Student: Which surface of the target does the binder cover?

Tutor: The target is a class A beta-lactamase catalytic domain-containing protein from Bacillaceae. The binder, a nanobody, covers a patch of loops and helix where acidic side chains lie among hydrophobic ones. Every structure and binding outcome here is a prediction, with no experimental measurement behind it.

Student: The target sequence is: MSVAVELPSHSFHINGDSTYSAASLIKIPILLEGFRQAQEGKISLSDRVTIPKEGRVGGAGVLVSLSDHLTLTVEDLLTLMIIVSDNTASNLLIERLGSIAIQDLCDTLQLKQTMLRRKLMDFEAVEQGLNNYTSALDIISCLKVLDIGTEYSPTSRKKMLHILHQQQFDTKLPSRMDRGSVYIANKTGELPGVEHDSAIIKFREKTAYIAVLIDELGQNEPGKDTIAQIGKLMSDFLIKDNS

The starting nanobody, our first working design, is: EVQLVESGGGLVQAGGSLRLFCAASGFDVRYFRIAWLRQAPGKRREWVADITRHGRTNYADSVKDRFTISRDNAKNTVSLQMNSLKPEDTAIYFCARERPPWGRANLRDEEDYSYWGQGTQVTVSS

Here is the predicted structure of the unmutated complex.
């Protein structure tokens, strides 16, 4: 298990630099690269993308089930990639942004354990031993850049935070929080034996960042329950923190 | 191409020691659970020990406290130090890599693993 936490008054981590299978947490760097290219003028968030029937993938999301000839904006793809973890949207974004550019962003941000080595649902690449990786500390760095990083304009940061806030998967870190008291923006990851969640948590002027990465679970449900308990402790601590 | 090649087997007297080596190519051992399994004549491969990507080690009850699995990331190898060998340890020893999805627990069956080599024979005489 890995936990990385940043509060206004202090920070700590347990195994925070340990490498994990990223699962859908790899979509956070993809979001960051999408907005980097948009503010550099290499793409436009309003650019329209025809969603081919060929190459759609399941595992998570909705595009695999939608009609032929669907057209969405780049911003729509970024939103679906995050809020329902859509793997078709994610793969289209990897192709449009370029896997080399996404990895260059990770290197520029000094994400030591974060690697994009394959598309989502690419079982042939997985069988060959290619995978996507990250660490809890790398995810904290991504979340801080997304929220307050000067690498991005205030407009870009506000949009990215809003996308994370619209997250539909709320059964882990958010599930035991007083959602009336705290603002939460999160991204999840899940595989058999793997449960991840990461969040930006805000209460008044205070912000906390958290990443919890768990693998080698005999059953997934205890992992989800552990993450939910950690989410509760963190939100309560942020509310009580008088820094 | 993914390959695992076992070596270090041989004939040894009961109470003796051997060290087995598993050389990996086509992938990086640090990202995978690697296991040692053994096959006695007429039997299925039985799980003996494994090492996870995080370096945690697990052992079958029959070999616990006698065998030690370790990993060398720089050489891309996994080894099995076998001490206090018994005639019951006589088998062909194989190393194998976990099947996807990655990061699962309790991979105790031969069906959980792939990329079998020819194995290395260990014979313990009484």
């Amino acid at each position: 298990m890995s936990v990385a936490v940043e509060l206004p008054s202090h920070s700590f981590h347990i195994n925070g630099d340990s490498t994990y299978s990223a699962a859908s947490l790899i979509k956070i760097p993809i979001l960051l690269e999408g907005f980097r290219q948009a503010q550099e003028g290499k793409i436009s968030l309003s650019d329209r993308v025809t969603i081919p029937k060929e190459g759609r993938v399941g595992g998570a999301g909705v595009l695999v089930s939608l009609s032929d000839h669907l057209t969405l904006t780049v911003e729509d793809l970024l939103t679906l990639m995050i809020i329902v973890s859509d793997n078709t949207a994610s793969n289209l974004l990897i192709e449009r942004l370029g896997s080399i550019a996404i990895q260059d962003l990770c290197d520029t941000l000094q994400l030591k354990q974060t690697m994009l080595r394959r598309k989502l649902m690419d079982f042939e690449a997985v069988e060959q031993g290619l995978n996507n990786y990250t660490s809890a500390l790398d995810i904290i760095s991504c979340l801080k850049v997304l929220d307050i990083g000067t690498e991005y304009s205030p407009t870009s940061r506000k949009k990215m935070l809003h996308i994370l806030h619209q997250q539909q998967f709320d059964t882990k870190l958010p599930s035991r929080m007083d959602r009336g008291s705290v603002y939460i923006a999160n991204k999840t990851g899940e595989l058999p034996g793997v449960e991840h969640d990461s969040a930006i948590i805000k209460f008044r002027e205070k912000t906390a960042y958290i990443a919890v990465l768990i693998d080698e679970l005999g059953q997934n449900e205890p992992g989800k329950d552990t993450i939910a308990q950690i989410g509760k402790l963190m939100s309560d601590f942020l509310i009580k923190d008088n820094s | 191409e993914v390959q695992l090649v076992e070596s270090g087997g041989g004939l040894v007297q009961a109470g003796g020691s051997l060290r087995l080596f598993c050389a990996a190519s086509g992938f990086d051992v640090r990202y995978f659970r690697i296991a040692w399994l053994r096959q006695a004549p007429g039997k299925r491969r039985e799980w003996v020990a494994d090492i996870t990507r995080h370096g945690r080690t697990n052992y079958a009850d029959s070999v616990k406290d006698r065998f030690t699995i370790s990993r060398d990331n720089a050489k891309n190898t996994v080894s099995l130090q076998m001490n206090s060998l018994k005639p019951e340890d006589t088998a062909i020893y194989f190393c194998a890599r976990e099947r996807p999805p990655w990061g699962r627990a309790n991979l105790r069956d031969e069906e959980d693993y792939s990329y079998w080599g020819q194995g290395t024979q260990v014979t313990v005489s009484s």

Numbering runs sequentially along each chain, with no antibody scheme. Is p.Tyr31Leu/p.Pro100Gly/p.Gly103Ser bad news for binding?

Tutor: Yes, it is predicted to be bad news. In the working design, binder Tyr31 rests against target Thr19, Met115 and Tyr133, Pro100 meets target Val126, and Gly103 forms a backbone-to-backbone hydrogen bond with target Glu216. The mutant has no reliable placement, so the three effects cannot be separated.

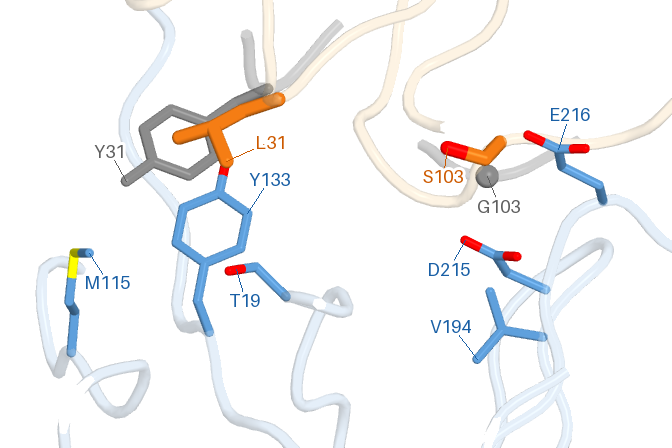
Replacements p.Gly103Ser and p.Tyr31Leu near target Tyr133 and Glu216, with old side chains gray, new ones orange and target residues blue. In every panel, a dashed line is a polar contact in that particular model; a bond that most other predictions lack is treated as absent in the text.

Student: How would p.Tyr31Trp/p.Arg53Gln/p.Asn106Arg change the interaction?

Tutor: It would be expected to weaken it. Neutral glutamine cannot reproduce binder Arg53's salt bridge to target Asp215, tryptophan enlarges position 31, and arginine replaces an asparagine that only grazes target Gly218. Any could matter, since the new pose is uncertain.

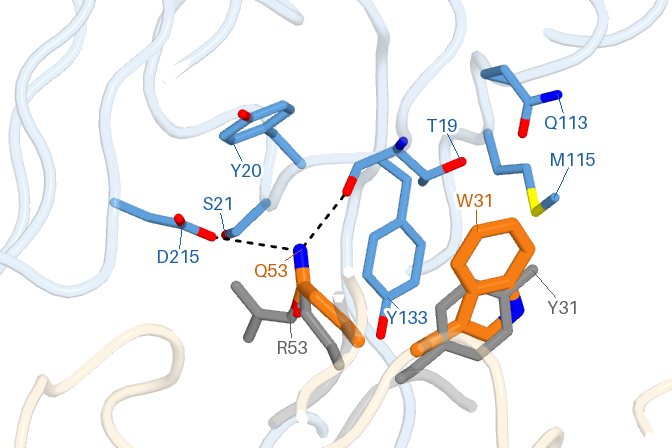
Replacements p.Tyr31Trp and p.Arg53Gln near target Thr19, Tyr133 and Asp215.

Student: Would p.Gly26Pro/p.His54Phe/p.Asn106Tyr be worth keeping?

Tutor: No, predicted binding declines. Binder His54 lies against target Tyr20 and hydrogen-bonds to Asp215, a bond phenylalanine cannot make. Binder Gly26 and Asn106 only brush the target, but without a dependable pose their replacements remain suspects too.

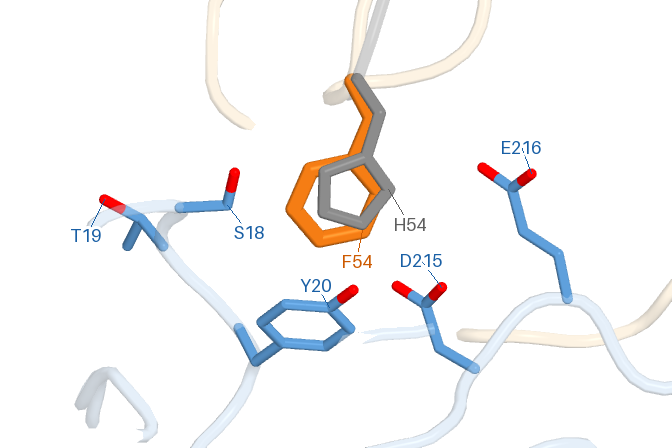
Replacement p.His54Phe, laid onto the earlier design's pose, near target Tyr20 and Asp215.

Student: What is the expected outcome of p.Tyr31Arg/p.Phe32Leu/p.Ser114Lys?

Tutor: Likely impaired relative to the working design. The binder's CDR1 loop loses the Tyr31 ring and the Phe32 ring that covers target Gly129, while Ser114 hardly reaches target Glu127. Lost aromatic packing is a plausible cause, though the new contacts are unresolved.

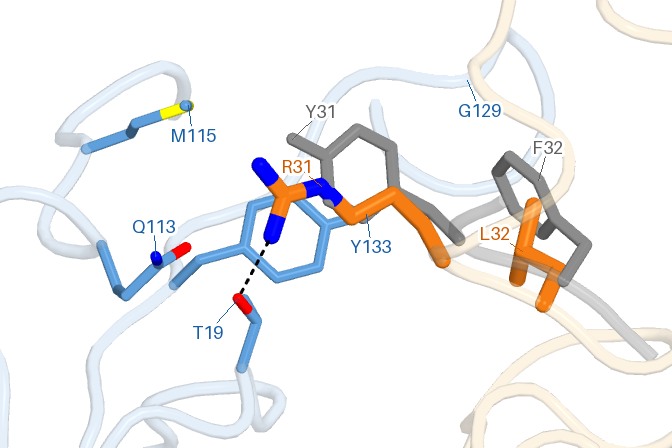
Replacements p.Tyr31Arg and p.Phe32Leu near target Met115, Gly129 and Tyr133.

Student: May I ask whether p.Arg97Asn is bad news?

Tutor: Yes, the prediction says so. Binder Arg97, at the base of CDR3, hydrogen-bonds to the backbone of target Glu127. Replacing it alone leaves no trustworthy pose, perhaps because asparagine is too short to reach.

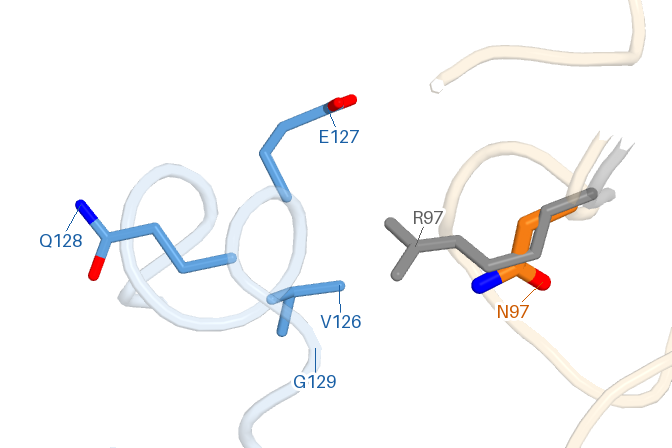
Replacement p.Arg97Asn near target Glu127 and Gln128.

Student: How would p.Gly26Asn/p.Arg97Val/p.Trp102Val affect the interaction?

Tutor: It would weaken the modelled interaction. Valine can neither make Arg97's side-chain bond nor match the broad face that binder Trp102 lays on target Val126 and Asn131. Binder Gly26 merely skims target Gln128. Where this mutant sits is unclear.

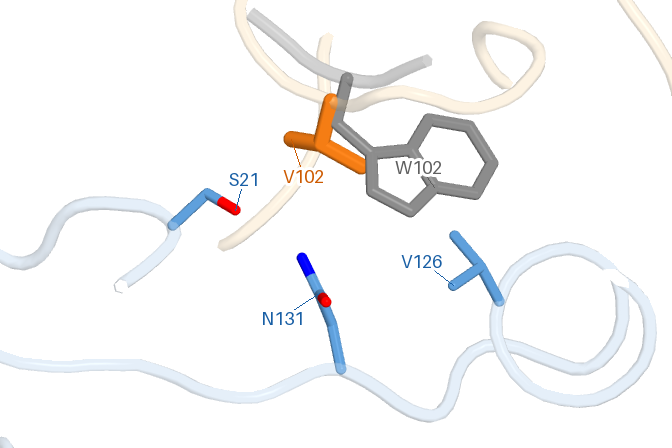
Replacement p.Trp102Val near target Ser21, Val126 and Asn131.

Student: If p.Tyr31Ile/p.Arg56Lys/p.Arg97Pro were adopted, would it be worth keeping?

Tutor: No, computed binding declines, and no convincing pose emerges. Lysine keeps the charge with which binder Arg56 pairs with target Glu216. However, position 31 loses its ring, and proline removes Arg97's bonding group and may distort the backbone.

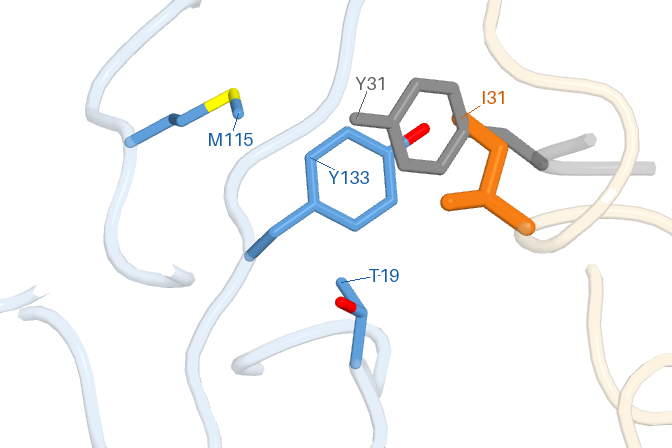
Replacement p.Tyr31Ile near target Thr19, Met115 and Tyr133.

Student: What should I expect from p.Tyr31Trp/p.Arg97Val/p.Trp102Ser?

Tutor: Binding is predicted to be impaired. The binder again loses Arg97, and little serine offers target Val126 and Asn131 much less surface than tryptophan. With the placement uncertain, the larger ring at 31 cannot be judged.

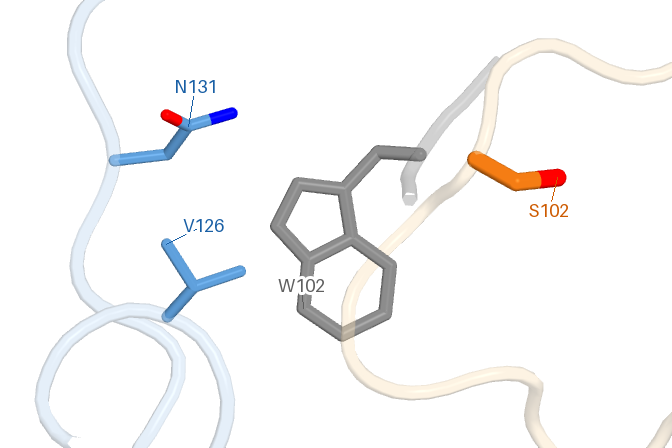
Replacement p.Trp102Ser near target Val126 and Asn131.

Student: Is p.Thr52Asp/p.Gly103Asn/p.Tyr115Trp bad news?

Tutor: Yes, for predicted binding it is. Binder Thr52 and Gly103 both hydrogen-bond to target Glu216, and Tyr115 to the backbone of target Glu127. An aspartate beside Glu216 could be repelled, but there is no reliable pose to confirm that.

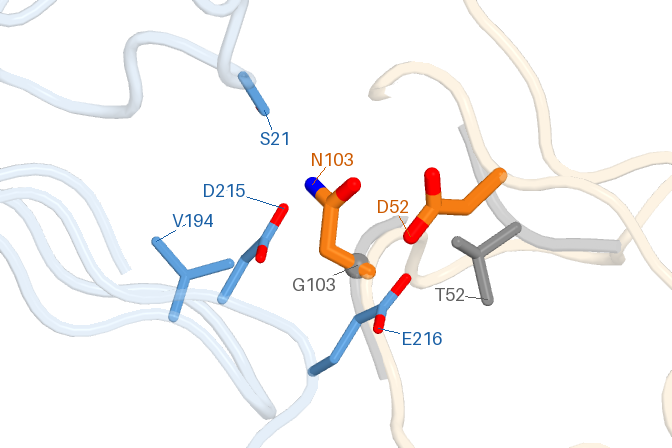
Replacements p.Gly103Asn and p.Thr52Asp near target Asp215 and Glu216.

Student: How would p.Phe32Arg/p.Arg53Tyr/p.Ser114Ile change things?

Tutor: It would be expected to weaken binding. The binder gives up its ring on target Gly129 and its salt bridge to target Asp215, while marginal Ser114 turns hydrophobic. The complex is too uncertain to apportion blame.

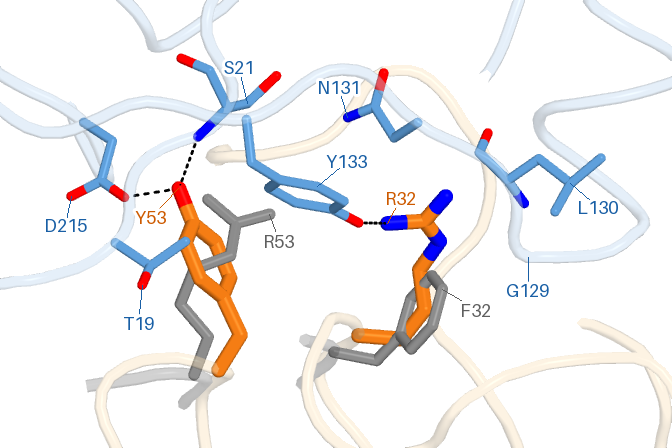
Replacements p.Arg53Tyr and p.Phe32Arg near target Gly129 and Asp215.

Student: Would p.Arg97Ser be worth keeping?

Tutor: No, modelled binding declines, with no settled pose. Like asparagine, serine is polar but short and neutral, suggesting that polarity alone cannot replace arginine opposite target Glu127.

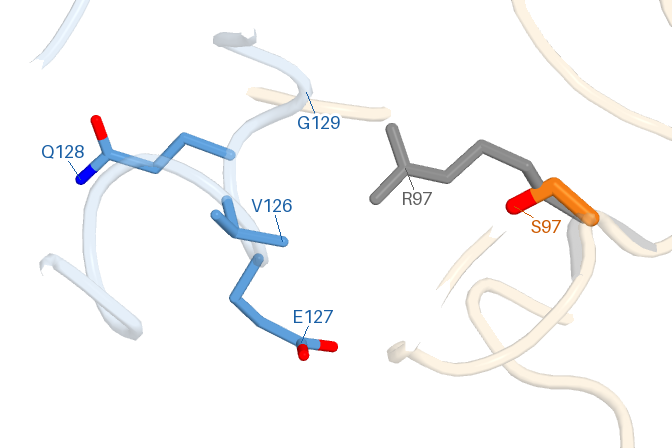
Replacement p.Arg97Ser, laid onto the earlier design's pose, near target Glu127 and Gln128.

Student: What is the expected outcome of p.Tyr31Leu/p.Trp102Tyr/p.Gly103Ser?

Tutor: Likely comparable, so the working design stays. Binder Leu31 retains target Tyr133, Tyr102 touches target Val126 and hydrogen-bonds to its backbone, and Ser103 keeps the backbone bond to target Glu216 while meeting Asp215. The first mutant shares Leu31 and Ser103, which casts suspicion on its Gly100, although Tyr102 might be compensating here.

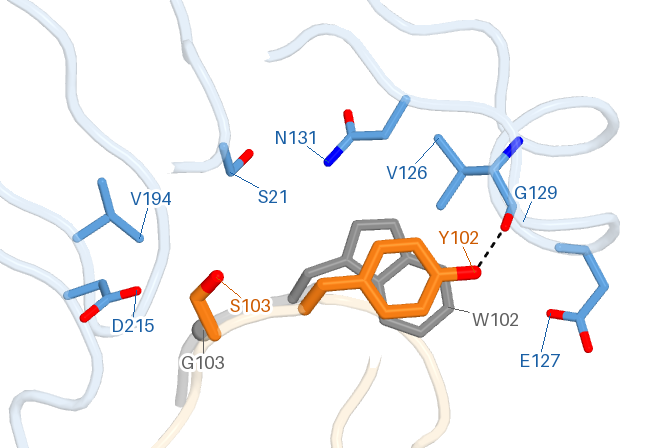
Replacements p.Trp102Tyr and p.Gly103Ser near target Val126, Asn131 and Asp215.

Student: Is p.Arg104Gln bad news for binding?

Tutor: Yes, it is predicted to be. Binder Arg104 leans on target Pro192, and the mutant cannot be placed with confidence. Length or charge may matter, but that contact alone does not explain the loss.

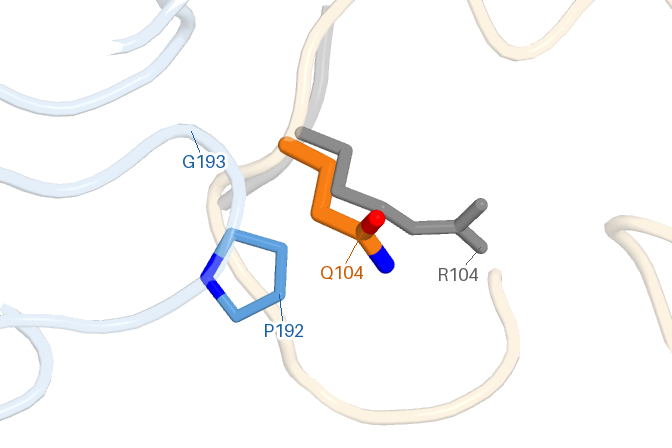
Replacement p.Arg104Gln near target Pro192 and Gly193.

Student: How would p.Pro100Tyr change the interaction?

Tutor: It would greatly strengthen the predicted interaction, and this becomes the working design. Where proline meets only target Val126, tyrosine also lies against Glu127 and hydrogen-bonds to it. Its neighbours adjust: binder Arg99 reaches target Glu127, Pro101 trades target Pro192 for Val126 and a backbone hydrogen bond to Asn131, and binder Trp102 leaves Asn131. A larger side chain and release of proline's constraint may together fit CDR3 better to the target helix.

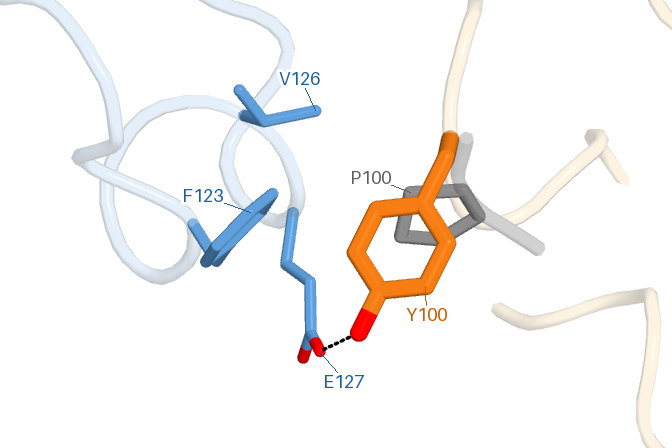
Replacement p.Pro100Tyr near target Phe123, Val126 and Glu127.

Student: If p.Arg53Thr/p.Glu98Ala/p.Gly103Ser were added, would it be worth keeping?

Tutor: Yes, computed binding improves greatly, and all three join the working design. Their own contacts do not explain it: Thr53 gives up the salt bridge to target Asp215, Ser103 loses the backbone bond to target Glu216, and position 98 has no steady contact either way.

Elsewhere, binder Arg104 gains hydrogen bonds to target Asn220 and the Gly218 backbone, and binder Ala105 pairs backbones with target Leu217. Binder Tyr31, Pro101 and Trp102 lose interactions with target Met115, Asn131 and Arg118, respectively. CDR3 seems to resettle, but no single replacement can take the credit.

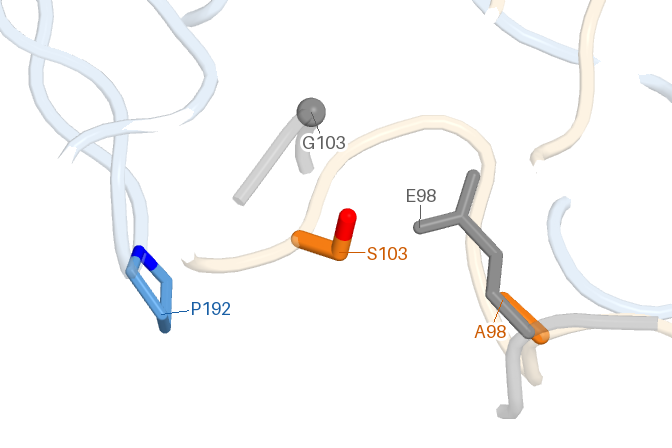
Replacements p.Gly103Ser and p.Glu98Ala, with the old binder laid onto the new pose and target Pro192 drawn.

Student: What should I expect from p.Arg97Tyr relative to this working design?

Tutor: Predicted binding is severely impaired. Tyrosine still bonds to the backbone of target Glu127, but binder Tyr100 loses its packing there, Tyr115 its bond to that glutamate, and Arg104 its bond to target Asn220. New contacts with target Met115 and Ser21 do not compensate. Arginine's charge or shape apparently matters beyond the hydrogen bond.

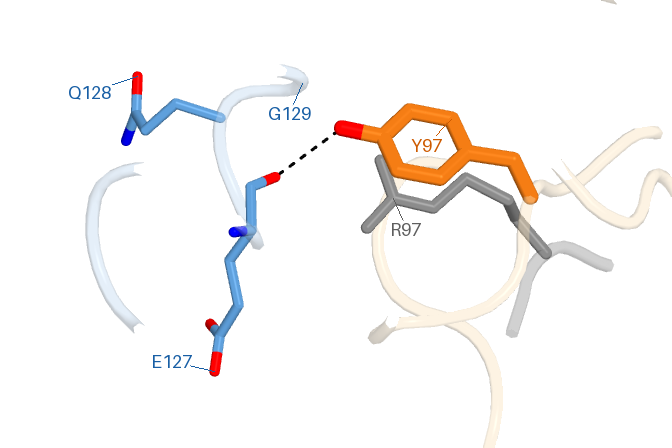
Replacement p.Arg97Tyr near target Glu127, Gln128 and Gly129.

Student: Is p.Arg33Gln/p.Tyr100Phe/p.Tyr115Gly bad news?

Tutor: No, it is predicted to be neither good nor bad, and is not carried forward. Binder Arg33's salt bridge to target Glu216 disappears, as do the Tyr115 bond and Arg99 packing at target Glu127. Phe100 holds target Val126 but not Phe123 or Glu127. Possibly offsetting this, binder His54 meets target Glu216, and Trp102 exchanges target Phe123 and Val126 for Ser21 and a bond to the Pro192 backbone.

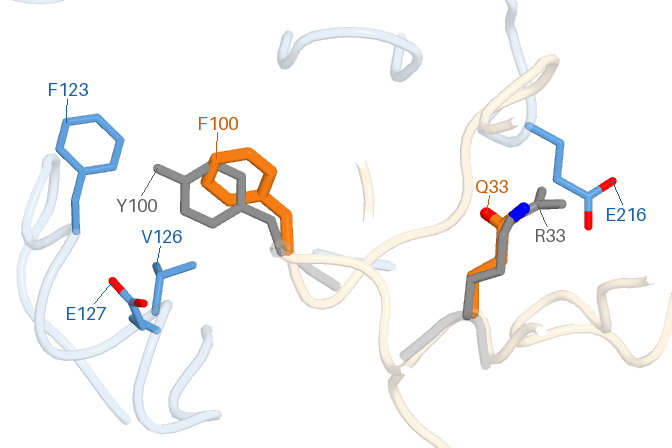
Replacements p.Tyr100Phe and p.Arg33Gln near target Phe123, Val126, Glu127 and Glu216.

Student: Which design comes out best overall?

Tutor: The one carrying p.Arg53Thr/p.Glu98Ala/p.Pro100Tyr/p.Gly103Ser, with a confidently modelled interface and far better predicted binding than the start. Its sequence is: EVQLVESGGGLVQAGGSLRLFCAASGFDVRYFRIAWLRQAPGKRREWVADITTHGRTNYADSVKDRFTISRDNAKNTVSLQMNSLKPEDTAIYFCARARYPWSRANLRDEEDYSYWGQGTQVTVSS

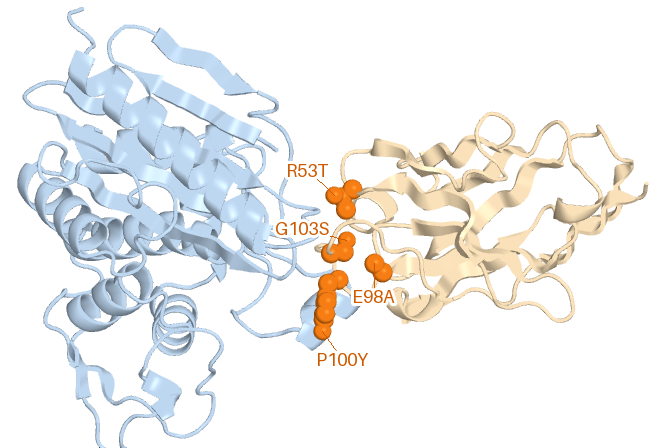
The whole final complex, with the target pale blue, the binder pale orange and side chains that differ from the start as orange spheres.

Student: So what does this target want from a binder?

Tutor: The predictions favor a CDR3 that spreads aromatic rings over target Phe123, Val126 and Glu127 while hydrogen-bonding to the stretch from Leu217 to Asn220. Single replacements give the clearest support for binder Arg97, Tyr100 and Arg104. Phenylalanine at 100 and tyrosine for Trp102 are each tolerated in combination.

Less certainly, they favor hydrophobic side chains at binder 31 and 32, against target Tyr133 and Gly129, and hydrogen-bonding ones at binder 52 and 54, facing target Glu216 and Asp215. Salt bridges from binder 33 and 53 appear dispensable alongside other changes. The predictions argue against replacing Arg97 or Arg104 and, from combined replacements only, against small residues at binder 100 or 102 or an acid beside target Glu216.